# Binding the Lysine-Rich Patch of Aquimarina Dihydroorotase

The target is dihydroorotase from Aquimarina, possibly a single domain of it. Its site is a short helix with flanking loops, where lysines sit among hydrophobic side chains.

Target sequence: MKKILIFALLSFFIAKGHGNTSNAQDPIEVGDILVIGKPSAQQYQHIHFPKTNFIIKKGGIPNYKSLIGERVIVTEVAQDKEGNRKITLKREDGRKFFNSISRVKINLEKALENKEVVLVR

The starting 70-residue minibinder: SKMEALFERIWNEELKPDEPEEYEVDPAQEPENYRQSFKNFQRFYSEVPGLESYSDKEVLDLFIAWLQSL

Predicted starting complex, target first:
């Protein structure tokens, strides 16, 4: 009885094919990986890093260029009234941004458009 | 000393955060990291001629540029 039930349950999941459909272009989910690119101006415009004085006052090092090419993980996805997605990021390796900041927010659509982040799957 | 006074003036008067407090920051942060960084900066720039004529803001700008090069 239990062997038959377990087998039927596994067959049921396999037949559904849940969650394996790839759509790398549209839904951003918690756990997705991005790579930090170059700032689109003198400073990042769409990654909301704190300014240098704030970082220093918190005991950090504002070495923004050291983040280029670094991997980050989506920890939260929120949408504002206008449909713009604000995404919260942490570093994949567990380190803090600038030795001081655990998470930062981005305007996802604009950050992707201006190549301040790139989606990696 | 003059350098200690400069260090304290920059910490108290020029390093003012102007960001919303929306960032998650480790509450164990302390000014000792700043003190060590500033001491390393002085050692690195100790031979720069004319540095004593710089304003506090100019010294801070140099310090930030140095930190950003790390």
């Amino acid at each position: 009885m239990k062997k038959i039930l377990i087998f039927a349950l596994l067959s049921f999941f396999i037949a559904k094919g849940h969650g394996n459909t790839s759509n790398a272009q549209d839904p951003i989910e918690v756990g997705d990986i991005l790579v930090i690119g170059k700032p689109s101006a003198q400073q990042y415009q769409h990654i909301h890093f704190p300014k240098t004085n704030f970082i220093i006052k918190k005991g950090g090092i504002p070495n923004y260029k050291s983040l280029i090419g670094e991997r980050v993980i989506v920890t939260e996805v929120a949408q504002d009234k206008e449909g713009n997605r604000k995404i919260t990021l942490k570093r994949e390796d567990g380190r803090k941004f600038f030795n001081s900041i655990s998470r930062v927010k981005i305007n996802l659509e604009k950050a992707l458009e201006n190549k301040e982040v790139v989606l990696v799957r | 000393s003059k350098m200690e006074a400069l260090f304290e003036r920059i910490w108290n008067e020029e390093l003012k955060p102007d960001e919303p407090e929306e960032y998650e920051v480790d509450p164990a942060q302390e000014p000792e990291n700043y003190r060590q960084s500033f001491k390393n900066f002085q050692r690195f720039y100790s031979e720069v001629p004319g540095l004593e004529s710089y304003s506090d803001k100019e010294v801070l700008d140099l310090f930030i540029a140095w930190l950003q090069s790390l």

Initially, the binder's first helix and the following loop meet target Asn53, Phe54 and Lys57, while its third helix covers target Ile56, Ile61 and Pro62. All structures and binding outcomes here are computer predictions, not measurements. Each variant is made from and compared with the parent, the best design so far. Residues are the binder's unless marked as the target's.

## The first helix and the long loop

What does changing valine 25 to lysine do?

It is predicted to stabilize the complex. This loop position gives up its packing against target Lys58, but the backbones of Asp26 and Ala28 now hydrogen-bond to that lysine, and Gln29 meets target Lys57. These gains may outweigh contacts lost by Pro17 and Glu19. Lys25 is carried forward.

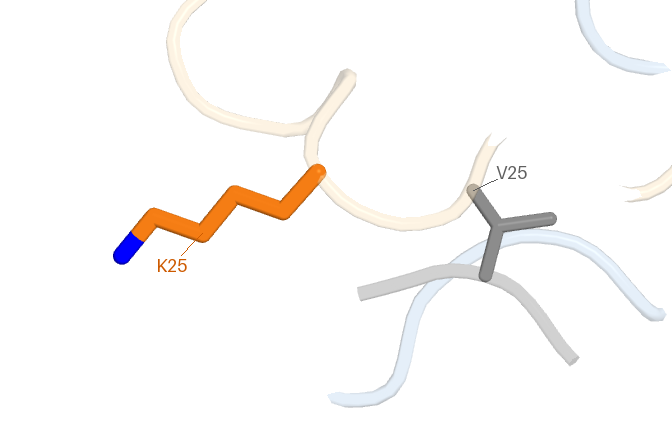
Valine 25 (gray) to lysine (orange), with the old binder overlaid on the new pose and no target residue (otherwise blue) near enough to draw. Dashes in these pictures mark polar contacts in a single prediction; the text goes by what most predictions agree on, which may be fewer bonds.

What about lysine 16 to leucine?

Strong destabilization is predicted. Both side chains only graze the target near its Asn53, so the cost may be indirect: Ala28 loses its bond to target Lys58, and Phe63 leaves target Ile56.

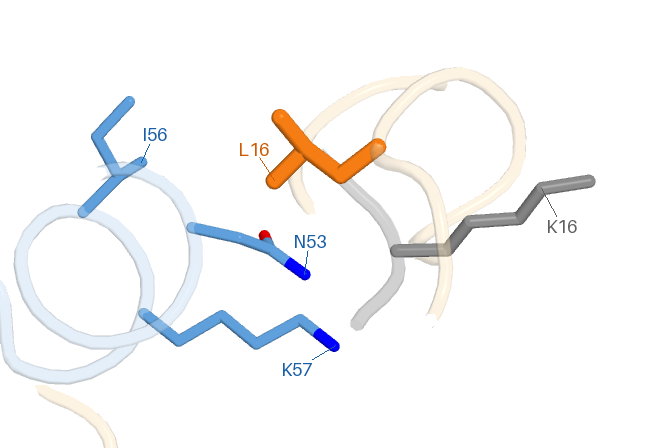
Lysine 16 to leucine, beside target Asn53, Ile56 and Lys57.

How does leucine 15 to isoleucine fare?

It is predicted to destabilize the complex greatly. Leu15 nestles against target Asn53, Ile56 and Lys57, whereas the variant cannot be placed reliably. Isoleucine branches closer to the backbone, which may spoil the fit.

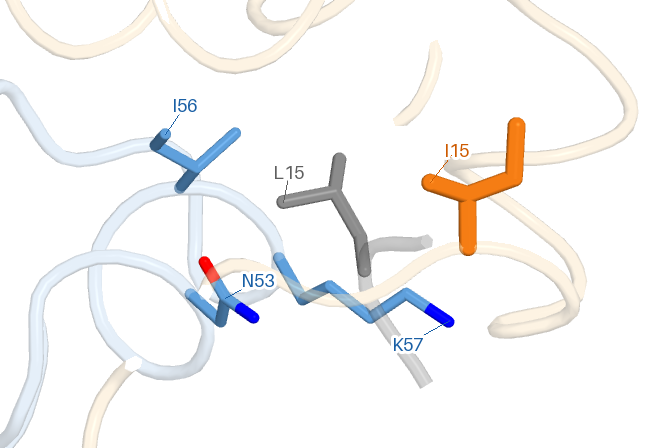
Leucine 15 to isoleucine, overlaid on the parent's pose with target Asn53, Ile56 and Lys57.

What follows from tryptophan 11 to threonine, in the first helix?

The complex is predicted to become more stable, and this variant becomes the parent. Threonine keeps the backbone hydrogen bond to target Lys57 but loses tryptophan's packing there. The binder shifts, bringing Pro17 and Pro20 onto target Phe54, which may compensate.

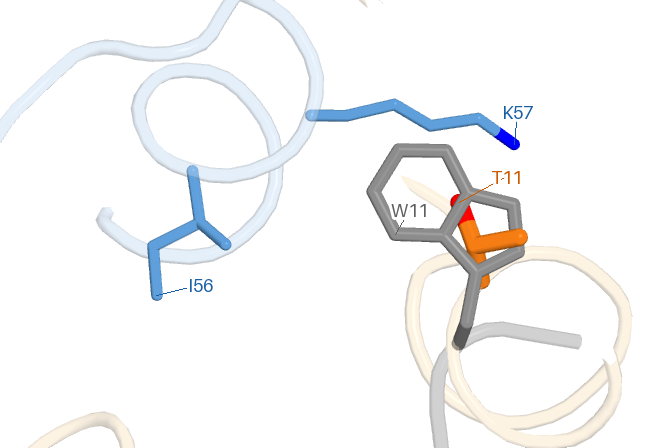
Tryptophan 11 to threonine, with target Ile56 and Lys57.

## The second helix

Does changing lysine 39 to serine matter?

Yes, it is predicted to destabilize the complex sharply. Neither residue touches the target consistently, so direct contacts offer no explanation. Elsewhere, Asn40 loses a hydrogen bond to the backbone of target Gly59, and Leu67 leaves target Ile61.

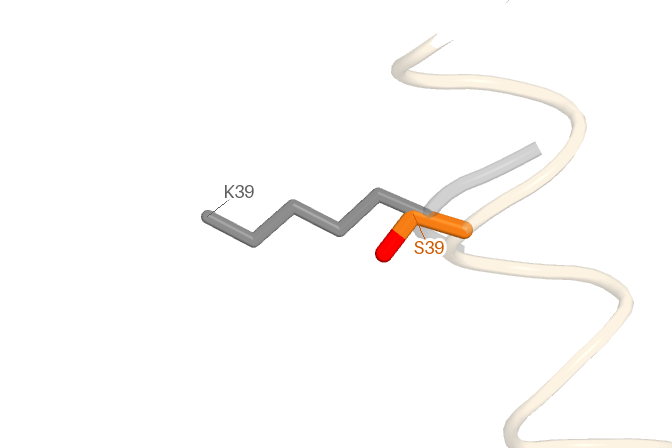
Lysine 39 to serine, with no target residue near enough to draw.

And glutamine 36 to phenylalanine?

A large loss of stability is predicted. Gln36 lies against target Gly59, and with phenylalanine no dependable binding arrangement emerges. A rigid ring may be too bulky so near the target's backbone.

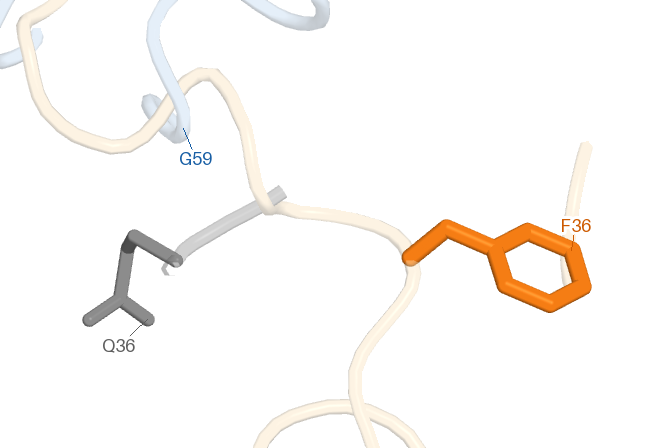
Glutamine 36 to phenylalanine, overlaid on the parent's pose beside target Gly59.

## The loop facing target Phe54

What happens on changing tyrosine 23 to histidine?

The complex is predicted to be far less stable. Tyr23 rests on target Phe54 and Lys58 and hydrogen-bonds to the latter. The smaller, more polar histidine may be unable to do both, though the variant's placement is too uncertain to tell.

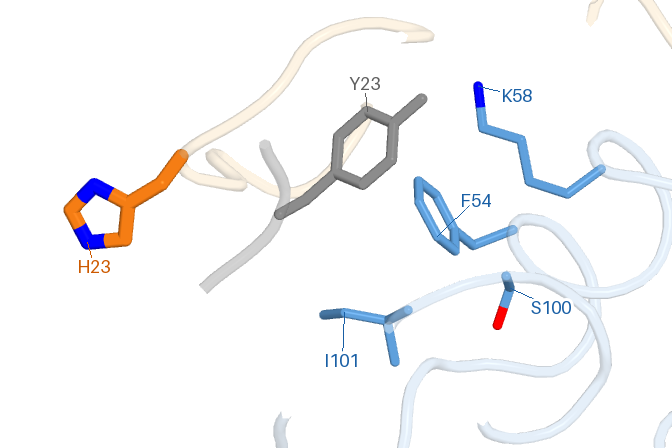
Tyrosine 23 to histidine, overlaid on the parent's pose near target Phe54 and Lys58.

What is the effect of leucine 15 to phenylalanine?

It is predicted to destabilize the complex severely. The ring merely brushes target Phe54, giving up leucine's packing on target Asn53 and Ile56 and its backbone bond to target Lys57. Hydrophobicity alone appears insufficient here.

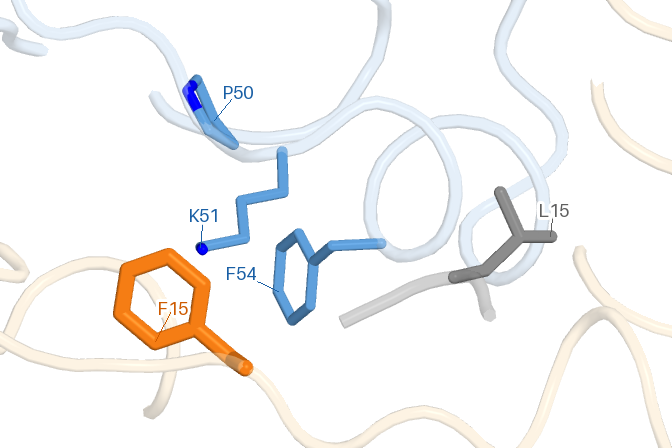
Leucine 15 to phenylalanine, with target Pro50, Lys51 and Phe54.

How about tyrosine 23 to tryptophan?

This substitution is predicted to destabilize the complex. The larger ring settles on target Pro50, abandoning tyrosine's contacts with target Phe54 and Lys58. Glu24 and Glu30 pick up those two residues, perhaps cushioning the loss.

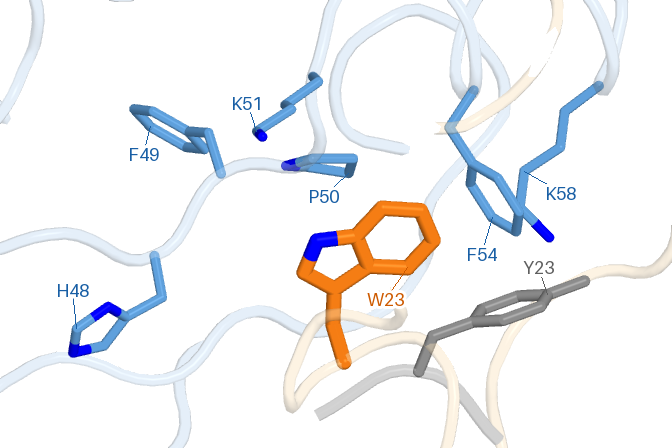
Tyrosine 23 to tryptophan, near target Pro50, Phe54 and Lys58.

## Around target Lys57 and Lys58

What comes of combining threonine 11 to glutamate, asparagine 33 to tyrosine and serine 37 to isoleucine?

Together they are predicted to destabilize the complex greatly. In a shifted pose, Tyr33 spans target Lys57 and Lys58, and Ile37 meets target Gly59. However, hydrogen bonds vanish between position 11 and target Lys57 and between position 37 and the backbone of target Ile56. No single substitution can be blamed.

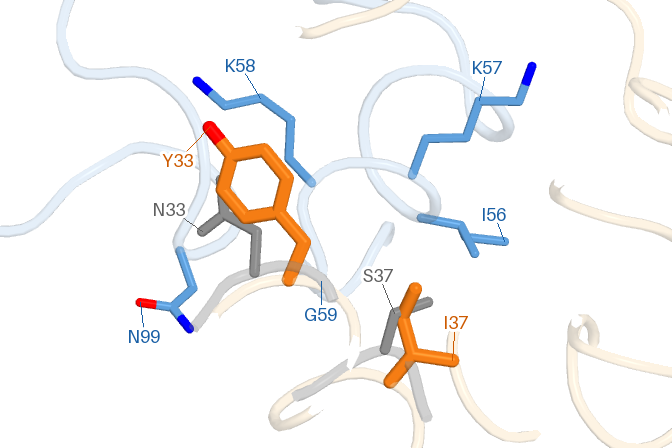
Asparagine 33 to tyrosine and serine 37 to isoleucine, near target Ile56 through Gly59.

And proline 17 to alanine, glutamate 22 to alanine and tyrosine 23 to phenylalanine together?

Heavy destabilization is predicted. Ala17 lacks proline's contacts with target Asn53, Phe54 and Lys57, and Ala22 leaves target Lys105. Phe23 stays on target Phe54 but, lacking a hydroxyl, no longer bonds to target Lys58. Any of these losses could contribute.

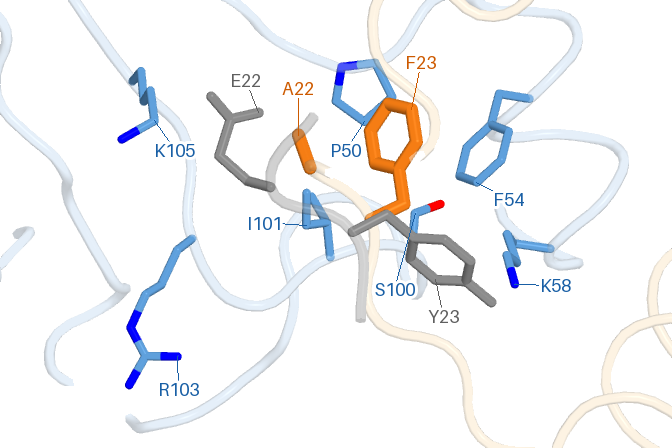
Tyrosine 23 to phenylalanine and glutamate 22 to alanine, near target Phe54, Lys58 and Lys105.

What does lysine 16 to proline do?

It is predicted to destabilize the complex markedly. Lys16 only skims target Asn53, yet with proline the binder moves and Leu15 comes off target Asn53 and Ile56. Proline's constrained backbone may reshape the loop.

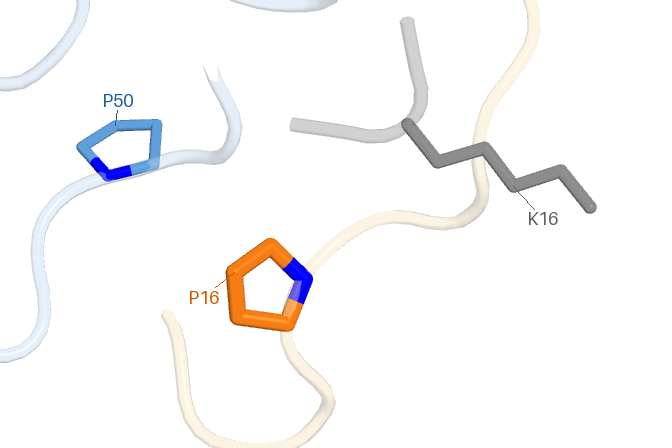
Lysine 16 to proline, with target Pro50.

How does asparagine 33 to glutamine compare?

The predicted complex is much less stable, with no trustworthy pose. Asn33 sits against target Lys58, and glutamine carries the same amide one carbon farther out, suggesting that length matters.

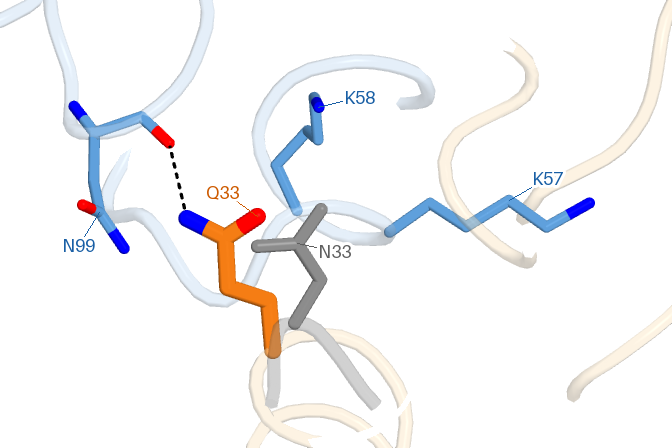
Asparagine 33 to glutamine, with target Lys57, Lys58 and Asn99.

What about asparagine 33 to aspartate?

This too is predicted to destabilize the complex strongly. Aspartate keeps the packing and adds a salt bridge to target Lys58, but the binder shifts and Thr11 loses its bond to target Lys57. An attractive charge pair apparently need not repay losses elsewhere.

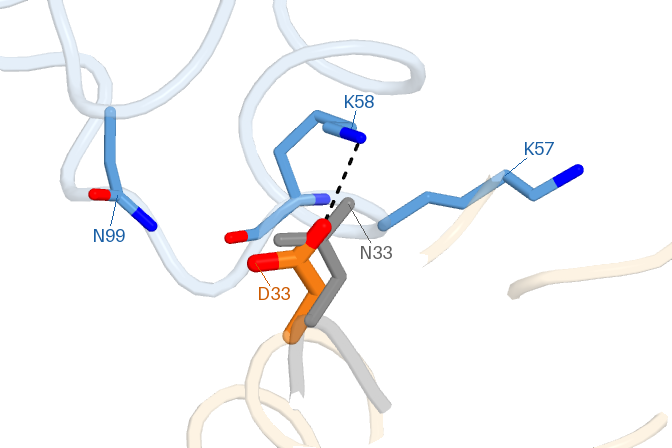
Asparagine 33 to aspartate, with target Lys57, Lys58 and Asn99.

What results from proline 20 to valine, in the loop?

A steep drop in stability is predicted. Pro20 lies against target Phe54 and Ile101, while valine finds no lasting contact and Leu15 slips off target Ile56. Proline may supply both packing and loop rigidity.

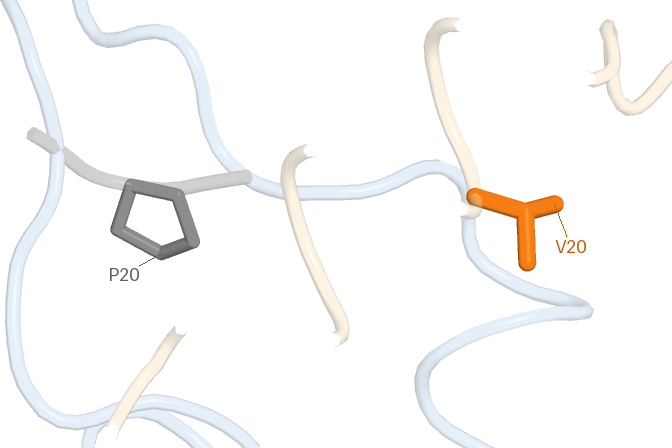
Proline 20 to valine, with no target residue within drawing range.

## The helices and loop around target Ile56

What happens with threonine 11 to tryptophan, proline 31 to glutamate and aspartate 61 to asparagine?

The combination is predicted to stabilize the complex greatly, and all three are kept. Trp11 again packs against target Lys57, as does Leu15. Asn40 reaches target Ile61 and Ile64 reaches target Thr52, while Pro17 disengages.

Positions 31 and 61, in the second and third helices, have no consistent target contact before or after. Since threonine earlier outperformed tryptophan, one or both probably help indirectly, perhaps through helix shape or charge.

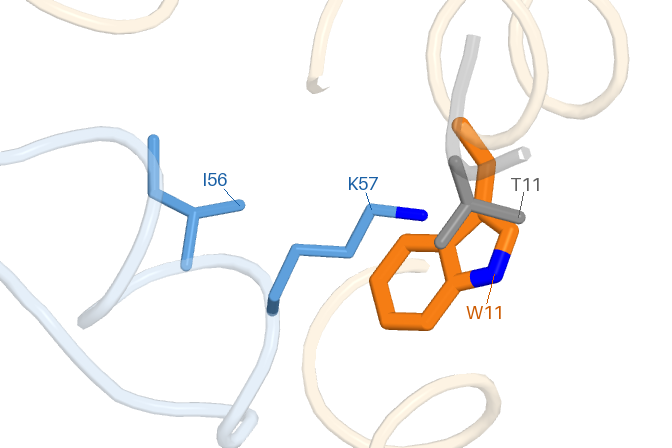
Threonine 11 to tryptophan, with target Ile56 and Lys57.

How does serine 37 to phenylalanine fare?

It is predicted to destabilize the complex substantially. The ring trades serine's hydrogen bond to the backbone of target Ile56 for packing on that residue, while Asn40 and Leu70 leave target Ile61. A small polar group seems better suited.

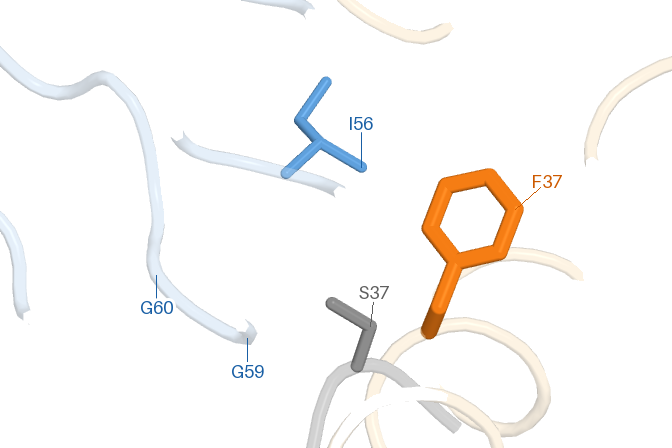
Serine 37 to phenylalanine, with target Ile56, Gly59 and Gly60.

And leucine 15 to tyrosine?

Pronounced destabilization is predicted. Tyrosine retains contact with target Asn53 and Lys57 but misses target Ile56. Phenylalanine missed it too, suggesting that leucine's shape suits this hydrophobic contact.

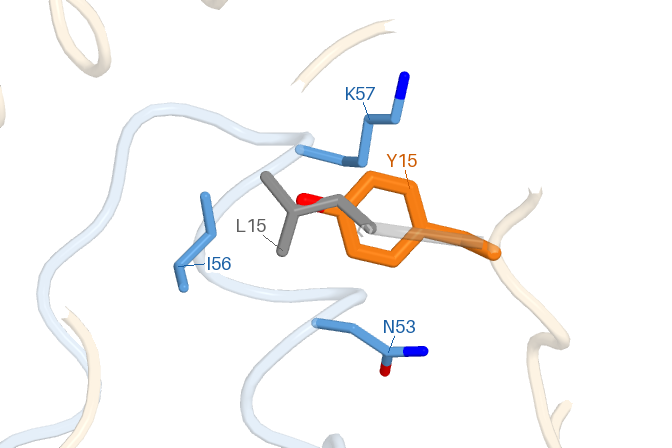
Leucine 15 to tyrosine, with target Asn53, Ile56 and Lys57.

What do tryptophan 11 to glutamate, lysine 16 to glutamine and serine 37 to tyrosine do together?

They are predicted to destabilize the complex by a wide margin. The three positions lose their hydrogen bonds to target Lys57, Asn53 and Ile56 respectively, although Glu11 and Tyr37 still lie against the target. Their individual costs cannot be separated.

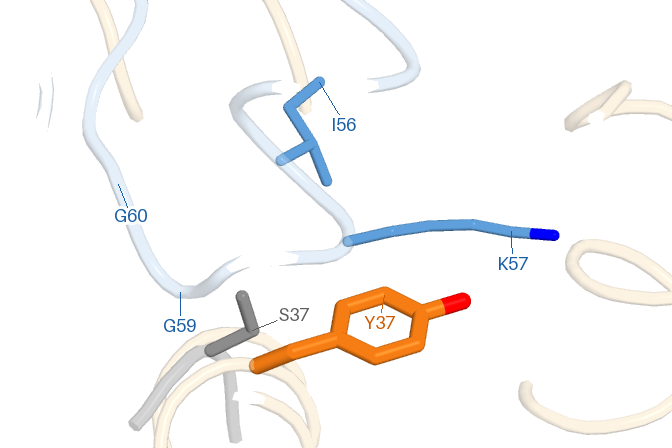
Serine 37 to tyrosine, with target Ile56, Lys57, Gly59 and Gly60.

## The whole interface

The best design carries valine 25 to lysine, proline 31 to glutamate and aspartate 61 to asparagine, with Trp11 restored. Its complex is confidently modelled and predicted to be far more stable than the starting one, although none of the three new residues steadily touches the target.

Its sequence: SKMEALFERIWNEELKPDEPEEYEKDPAQEEENYRQSFKNFQRFYSEVPGLESYSDKEVLNLFIAWLQSL

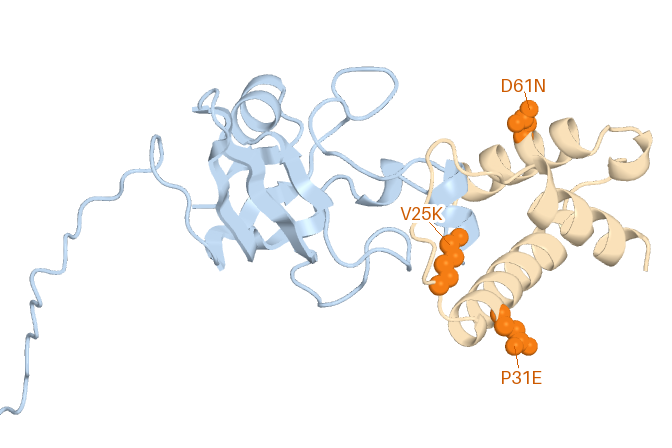
The final complex, with the target pale blue, the binder pale orange and side chains that differ from the start as orange spheres.

What does this target want from a binder?

The predictions favor leucine at 15, fitted against target Asn53, Ile56 and Lys57, and a backbone hydrogen bond from position 11 to target Lys57, where the best design's tryptophan adds packing. On the second helix they favor modest, neutral polar residues: Asn33 against target Lys58, Gln36 against target Gly59, and Ser37 bonded to the backbone of target Ile56. Aliphatic Ile64, Leu67 and Leu70 cover target Ile56, Ile61 and Pro62, and Asp18 pairs with target Lys51, though these positions remain untested.

The predictions disfavor aromatic rings at 15, 36 and 37, and even conservative swaps at 15 and 33. They also argue for care with Lys16, Pro20, Tyr23 and Lys39, since a side chain that looks idle in the final interface may still support the pose.